Substitutions in a nanobody designed against a Thalassobacillus PilZ domain-containing protein

The target was a PilZ domain-containing protein from Thalassobacillus.

Target sequence: MYYRRNEAFRYSFEPNLAAKFIANTSEQTKGELHILDISLHGMKVNLPAHPYQKGDKIFIQFMLVNQQFDVDGEIVWLKPLGKKVQAGVQLSTTESVRKQLVDQLKVYAKKKNDSAG

Starting nanobody, numbered sequentially along the chain: EVQLVESGGGLVQAGGSLRLSCAASGFTFSRRLFTWYRQAPGKEREWVAAIFPSGFTNYADSVKGRFTISRDNSKNTVYLQMNSLKPEDTAVYYCNVHQFTSISDIASYWGQGTQVTVSS

Co-folded model of the target and the binder:
Amino acid sequence: MYYRRNEAFRYSFEPNLAAKFIANTSEQTKGELHILDISLHGMKVNLPAHPYQKGDKIFIQFMLVNQQFDVDGEIVWLKPLGKKVQAGVQLSTTESVRKQLVDQLKVYAKKKNDSAG
Amino acid sequence: EVQLVESGGGLVQAGGSLRLSCAASGFTFSRRLFTWYRQAPGKEREWVAAIFPSGFTNYADSVKGRFTISRDNSKNTVYLQMNSLKPEDTAVYYCNVHQFTSISDIASYWGQGTQVTVSS
Repeated sequence: MYYRRNEAFRYSFEPNLAAKFIANTSEQTKGELHILDISLHGMKVNLPAHPYQKGDKIFIQFMLVNQQFDVDGEIVWLKPLGKKVQAGVQLSTTESVRKQLVDQLKVYAKKKNDSAG
Repeated sequence: EVQLVESGGGLVQAGGSLRLSCAASGFTFSRRLFTWYRQAPGKEREWVAAIFPSGFTNYADSVKGRFTISRDNSKNTVYLQMNSLKPEDTAVYYCNVHQFTSISDIASYWGQGTQVTVSS
């Protein structure tokens, strides 16, 4: 039986999606980040410059269409880019949150296409 | 609106234990990041422990292995179990929650604090 559970759905934001974050580093860092892409279990983000480490936990709030998402995860890779740090975040989401995320990303993508069309 | 009430502080001998509680109301408890901070006289407020919506916890190096943060969503309460207390842990302990009031703002809400005094 063909089965599409945990499909690797990935959406790239253009422009990048602004979000708020709190990272639990040794001194707790907060501010604004930009989400470059998102999947069911991860996202790539641009963070303001700070000496982050792999394993740092991060709490992120963003809005899709009219729904707010509050997610947390762990930094799994870092790439310093001068004034900012690009990072991969492994998300700790529930199945319910992942379903809502997929649904809202489909609506978001449709609205972008309709505006272009 | 948002209310945080800390309790459980007191006077204890070095090596002893205390359990702090933070009762929360006025927001959706289960989806929030909670943090314990402390402030000793004449010092800046310092981060102690955090608990994320997923249940992940993190600790300042100075308390790692001695303190445990936990939450009970059915009671809308966050706890800080403090073991092997040292005189250096003497401080007012504050519970904190970040509530996103808009896409552009993060508001911090604090309780009144509870005094912990550790004698030698």

All structures and binding effects described here, however plausible, were computed rather than measured.

The first trial applied Ser54→Val + Phe100→Val + Ser104→Arg to the starting design, the initial parent. In CDR2, Ser54 hydrogen-bonded to target Asp72; in CDR3, Phe100 packed against target Lys20, Phe59 and Gln61, and Ser104 made a backbone hydrogen bond to Lys20. The variant was predicted to bind worse and could not be placed reliably. Losing a hydroxyl and an aromatic ring, or adding positive charge near a lysine, could each have contributed.

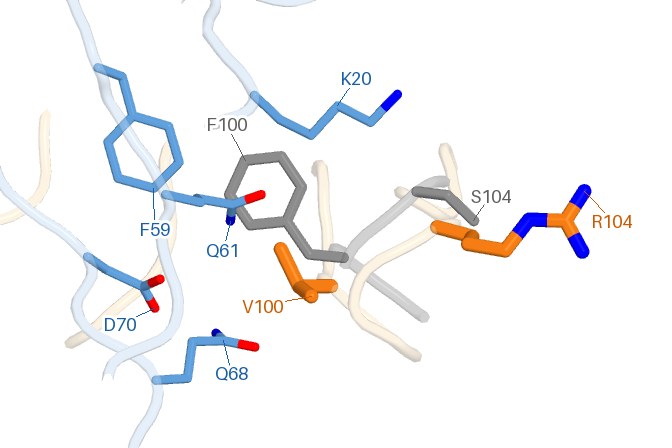
Phe100→Val and Ser104→Arg near target Lys20, Phe59 and Gln61, with old side chains in gray, new ones in orange and target residues in blue. These views use one predicted model apiece and draw its polar contacts as dashes; only those that persist from model to model count as bonds in the text.

Phe56→Met + Ser104→Glu + Ile106→Glu changed a CDR2 ring lying against target Lys57 and two CDR3 residues touching target Lys20, of which Ile106 also reached Ile22. Predicted affinity decreased, and the binding geometry was uncertain. Glutamate can pair with lysine, but would probably be a poor neighbor for the nonpolar Ile22.

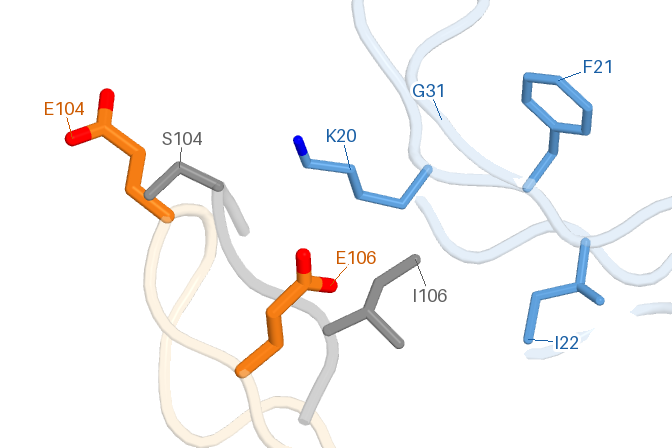
Ile106→Glu and Ser104→Glu, laid onto the parent's pose, near target Lys20, Phe21 and Ile22.

Ser54→Gly + Phe56→Tyr altered the CDR2 residues that met target Asp72 and Lys57, respectively. This pair was predicted to bind more weakly, with no dependable model of the complex. Tyrosine retained the ring, so removal of the serine hydroxyl was a plausible cause, though not an isolated one.

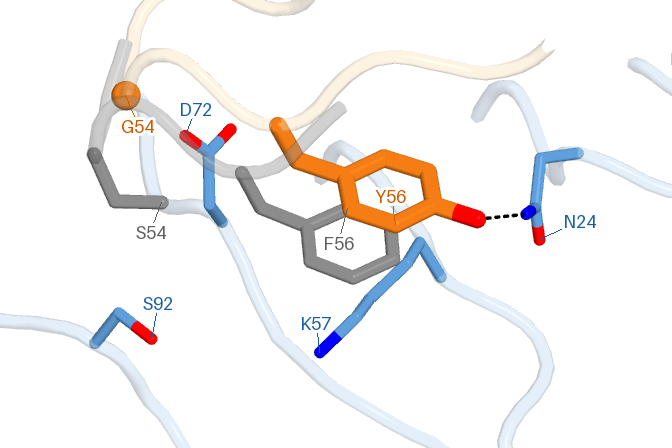
Phe56→Tyr and Ser54→Gly beside target Asn24, Lys57 and Asp72.

Phe52→Leu + Pro53→Asn + Ser102→Tyr came next. In CDR2, Phe52 rested on target Asn24, Lys57, Ile58, Phe59 and Asp72, and Pro53 on the last two; Ser102 in CDR3 only grazed target Gln61. The result was a predicted loss, with the pose unresolved. Leucine may have covered less of this broad patch, and asparagine lacked the ring that restrains proline's backbone.

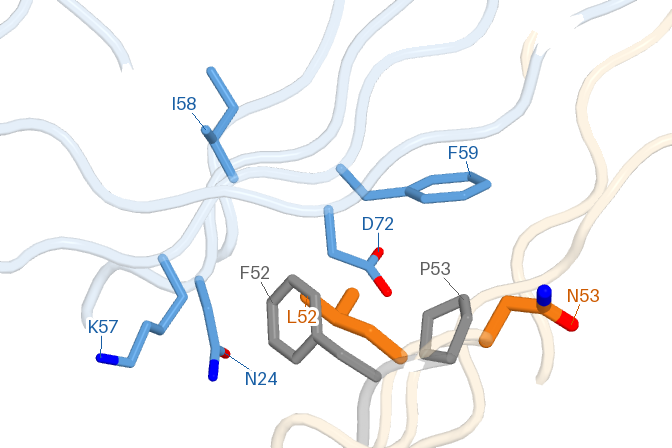
Phe52→Leu and Pro53→Asn at target Lys57, Ile58, Phe59 and Asp72.

Leu33→Trp + Pro53→His enlarged two residues that shared target Phe59, with Leu33 of CDR1 also touching target Ile22. The variant was predicted to bind worse. Its contacts could not be assigned with confidence, but two bulky rings may have crowded the surface around Phe59.

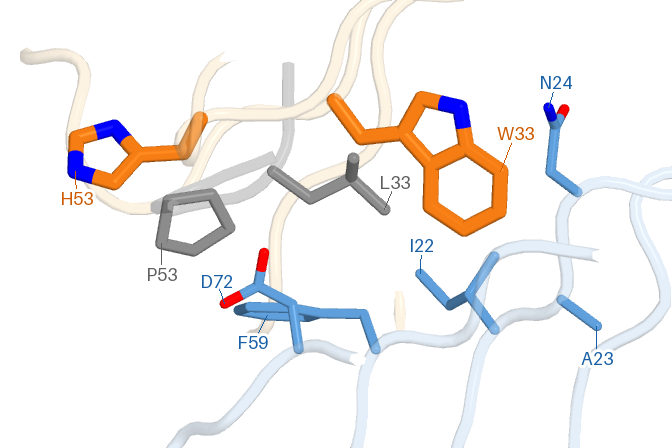
Leu33→Trp and Pro53→His near target Ile22, Phe59 and Asp72.

Thr35→Asn replaced a CDR1 residue that hydrogen-bonded to target Gln28. Predicted affinity increased, and this design became the parent. Asn35 kept the bond, while binder Asn58 gained packing against target Asn24. An amide, with both donor and acceptor groups and a longer reach than threonine's hydroxyl, may have met the glutamine at a better angle.

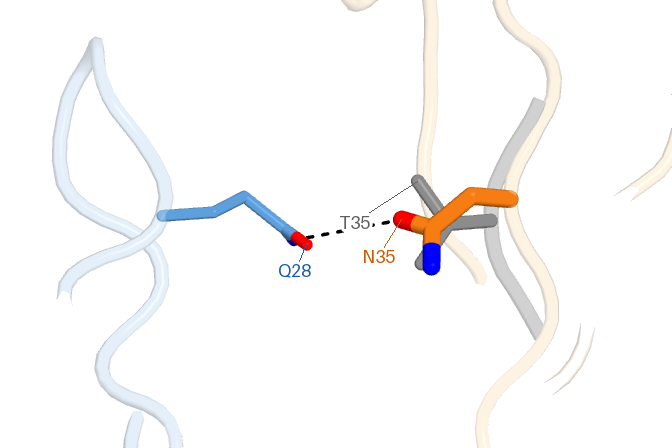
Thr35→Asn beside target Gln28.

In Leu33→Ile + Pro53→Gly + Phe56→Trp, the original leucine touched target Ile22 and Phe59, the proline Phe59, and the phenylalanine Lys57 and Ser92. The variant was predicted to bind far more weakly, and no credible pose emerged. Altered branching at 33 and a missing ring at 53 may have loosened the packing on Phe59, while tryptophan added bulk at 56.

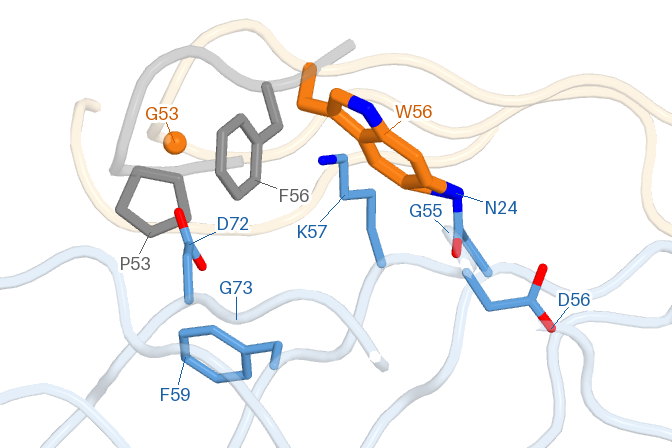
Phe56→Trp and Pro53→Gly near target Lys57, Phe59 and Asp72.

Ala50→Gln + Ser54→Asn lengthened two CDR2 side chains. Ala50 brushed target Asn24 and Gln28, and Ser54 held its hydrogen bonds to target Asp72. A large predicted loss followed, leaving the nanobody's placement in doubt. Both amides could form hydrogen bonds, but there may have been too little room for one or both.

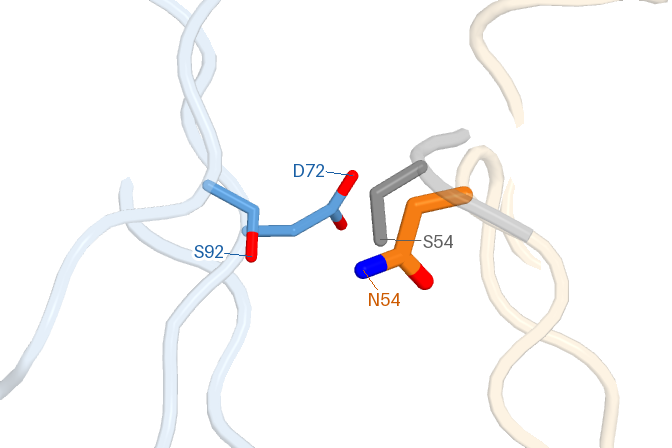
Ser54→Asn beside target Asp72 and Ser92.

Ser108→Glu introduced an acid at a CDR3 position in marginal contact with target Lys30. It was predicted to bind worse. The charges were complementary in principle, and with no trustworthy pose the contacts offered no explanation.

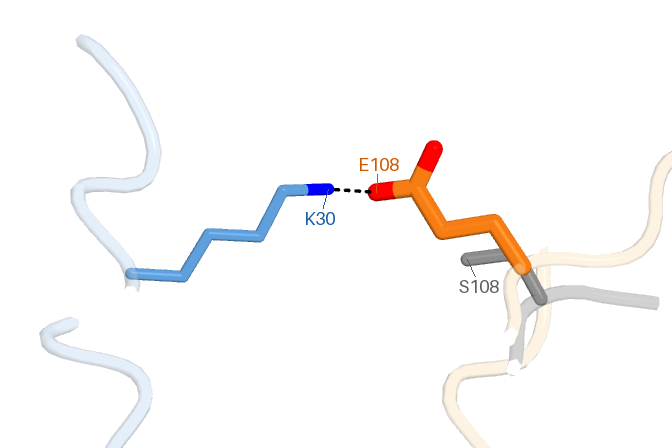
Ser108→Glu beside target Lys30.

Pro53→Phe exchanged the CDR2 proline that lay on target Phe59. Predicted affinity fell, and the complex was poorly defined. This single substitution showed that a larger hydrophobic ring was not enough. Proline's compact shape or backbone restraint probably mattered, consistent with the losses in variants carrying asparagine, histidine or glycine here.

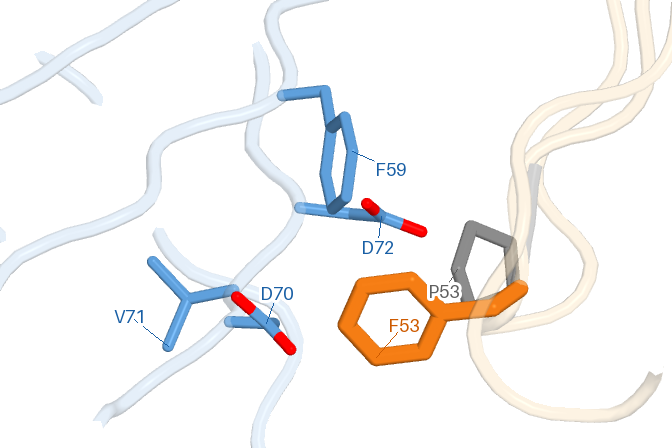
Pro53→Phe near target Phe59, Asp70 and Asp72.

Phe56→Ser + Asn58→Ser shortened two CDR2 residues, the first packed on target Lys57 and Ser92 and the second on target Asn24. The variant was predicted to bind more tightly and was carried forward. Both serines touched the target only lightly, and binder Phe52 lost contact with target Asn24 and Ile58. However, binder Arg31 gained a salt bridge to target Asp70, and binder Tyr37 and His98 hydrogen-bonded to target Gln28. Less bulk at this edge may have let the nanobody settle differently, although neither substitution could be credited alone.

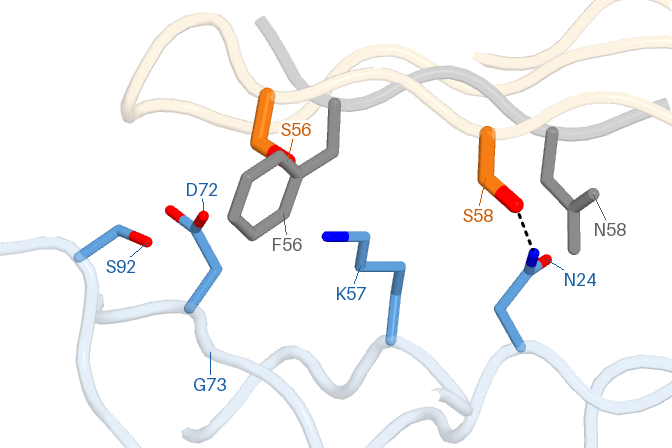
Phe56→Ser and Asn58→Ser near target Asn24, Lys57 and Ser92.

Phe52→Trp + Thr101→Glu + Ile103→Leu involved the ring covering target Lys57, Phe59 and Asp72, and two CDR3 residues that skimmed target Lys20 (Ile103 also skimmed Glu32). This combination was predicted to bind worse. Trp52 additionally reached target Ile58, but Glu101 and Leu103 made no persistent contact, and binder Arg31 lost its hydrogen bond to the backbone of target Gln68. The wider ring apparently did not compensate for changes elsewhere.

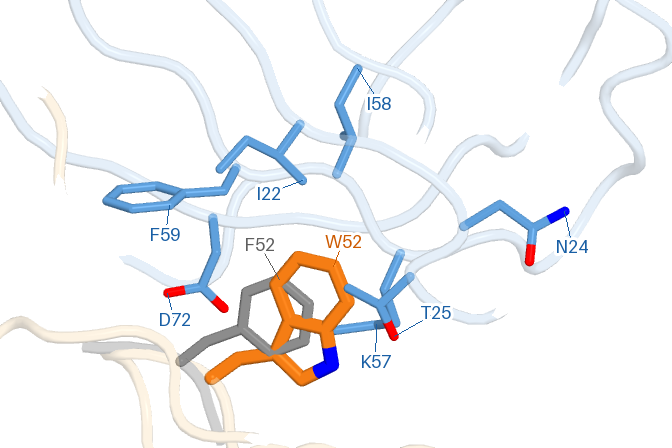
Phe52→Trp against target Lys57, Ile58, Phe59 and Asp72.

Ser54→Phe + Thr101→Tyr + Ser102→Asp replaced the serine bonded to target Asp72, which now also touched target Ser92, and two residues at the fringe of target Lys20. Predicted affinity decreased sharply, and the nanobody had no well-defined position. A bulky ring without a hydroxyl probably suited Asp72 poorly, though the CDR3 substitutions may have shared responsibility.

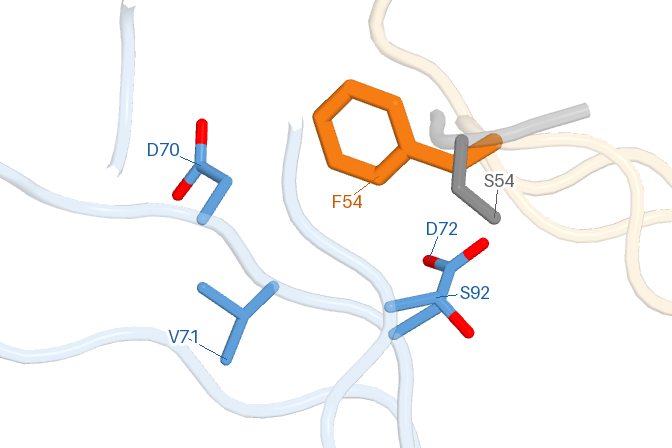
Ser54→Phe near target Asp70, Asp72 and Ser92.

Asn35→His + Ser54→Asp + Phe100→Leu affected all three CDRs. Asn35 bonded to target Gln28 and Ser54 to target Asp72, while Phe100 spanned target Lys20, Phe21, Ile22, Phe59 and Gln61. The variant was predicted to bind much worse, without a reliable pose. Possible causes included repulsion between Asp54 and target Asp72, disturbed bonding to Gln28, and leucine's smaller packing surface.

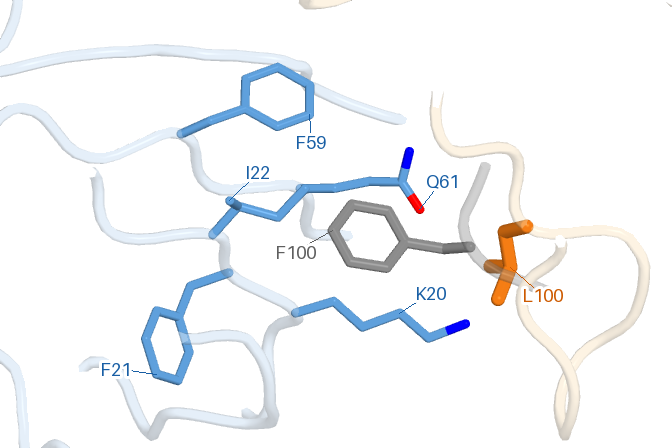
Phe100→Leu, laid onto the parent's pose, among target Lys20, Ile22, Phe59 and Gln61.

Phe100→Tyr + Ser102→Glu + Ile106→Thr made CDR3 more polar. Phe100 occupied the same patch, Ser102 lay just within reach of target Lys20, and Ile106 packed on target Lys30. The predicted loss was large. Tyr100 kept Lys20 and Gln61 but left Phe21, Ile22 and Phe59. Glu102 only brushed target Met63, Thr106 had no stable contact, and binder His98 lost its bond to target Gln28. The added polar groups may have drawn the loop off the hydrophobic surface.

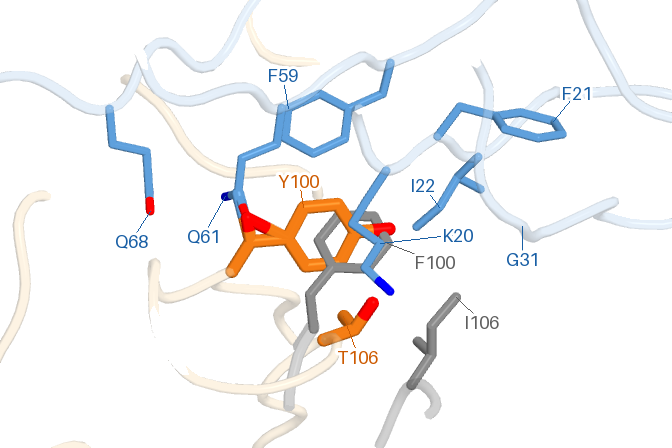
Phe100→Tyr and Ile106→Thr near target Lys20, Ile22, Phe59 and Gln61.

Gln99→Phe + Thr101→Gly + Ile103→Gly also lay within CDR3. Gln99 had no steady partner on the target, while Thr101 and Ile103 glanced off target Lys20, the latter also off Glu32. The variant was predicted to bind better and became the parent. Both glycines made backbone hydrogen bonds to Lys20, and binder Phe52 regained target Ile58. Glycine's flexibility may have let the main chain approach the lysine. Phe99 made no lasting target contact, and its contribution was not separated from theirs.

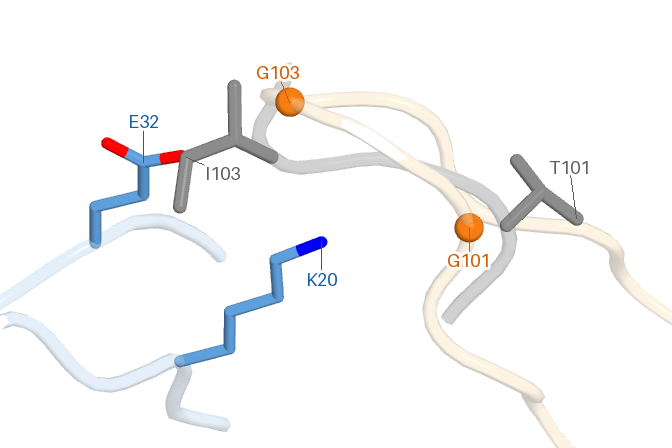
Ile103→Gly and Thr101→Gly near target Lys20 and Glu32.

In Arg31→Lys + Ser108→Glu, the CDR1 arginine had formed a salt bridge with target Asp70 and a hydrogen bond to the backbone of target Gln68, whereas the serine had no regular contact. Predicted affinity decreased. Lys31 only grazed target Phe59 and Asp70, although Glu108 formed a salt bridge with target Lys30 and binder Ile106 gained target Ile22. Lysine's single amino group probably could not bridge two partners as the guanidinium had.

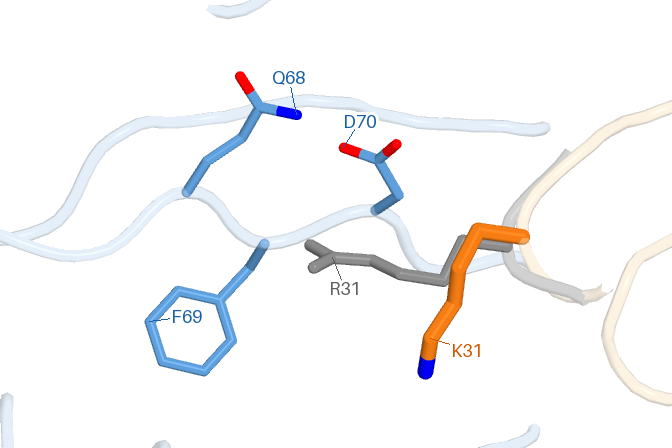
Arg31→Lys beside target Gln68, Phe69 and Asp70.

His98→Asn + Ser108→Glu paired the same acid with replacement of a CDR3 histidine that packed on target Ile22 and Lys30 and hydrogen-bonded to target Gln28. The variant was predicted to bind more weakly. Asn98 kept Ile22 but bonded to Lys30 instead of Gln28; Glu108 again paired with Lys30, and binder Ile106 gained Ile22. Binder Trp47 lost its packing on Gln28, and Arg31 its bond to target Gln68. The exposed salt bridge probably did not offset these losses, and Glu108 had also given a predicted loss on its own in an earlier parent.

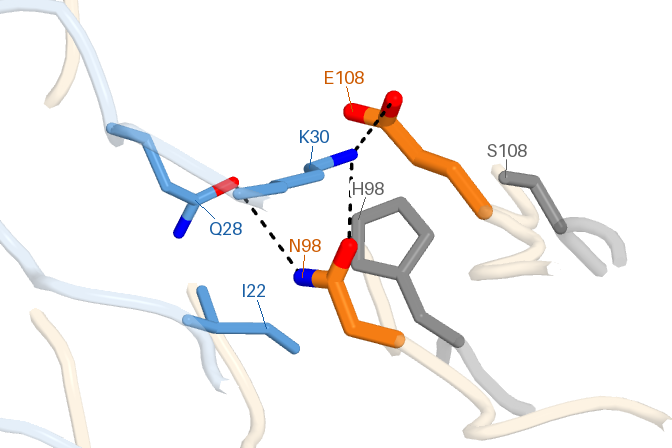
His98→Asn and Ser108→Glu near target Ile22, Gln28 and Lys30.

The best design overall carried Thr35→Asn + Phe56→Ser + Asn58→Ser + Gln99→Phe + Thr101→Gly + Ile103→Gly. It was predicted to bind far better than the starting nanobody, with moderate confidence in the modelled interface.

Final sequence: EVQLVESGGGLVQAGGSLRLSCAASGFTFSRRLFNWYRQAPGKEREWVAAIFPSGSTSYADSVKGRFTISRDNSKNTVYLQMNSLKPEDTAVYYCNVHFFGSGSDIASYWGQGTQVTVSS

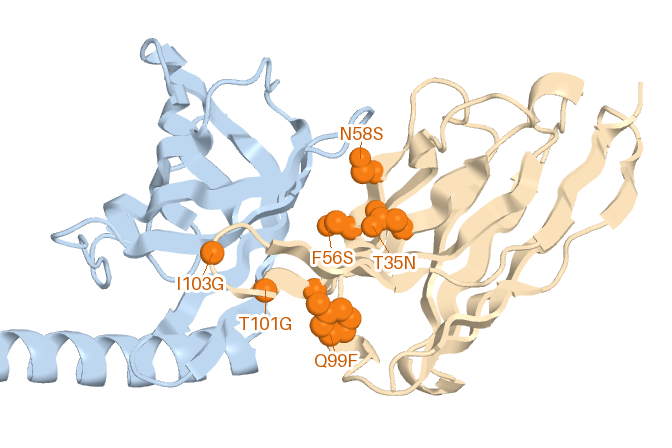
The whole final complex, with the target in pale blue, the nanobody in pale orange and side chains differing from the start as orange spheres.

The predictions favored nonpolar side chains of matching size over target Ile22 and Phe59, supplied by binder Leu33, Phe52, Pro53 and Phe100, with Ile106 nearby on target Lys30. Around this core they favored specific polar partners: binder Arg31 for target Asp70 and the Gln68 backbone, a small hydroxyl at 54 for target Asp72, and binder Asn35, Tyr37 and His98 for target Gln28, supported by Trp47. Small residues were preferred at the edges, with serines at binder 56 and 58 and glycines at 101 and 103 presenting their backbone to target Lys20. The predictions argued against replacing Pro53, Ser54 or Phe100, and against adding acids to CDR3 merely to meet the target's lysines. Most of these preferences came from combined substitutions; only those for Asn35, Pro53 and Ser108 were tested singly.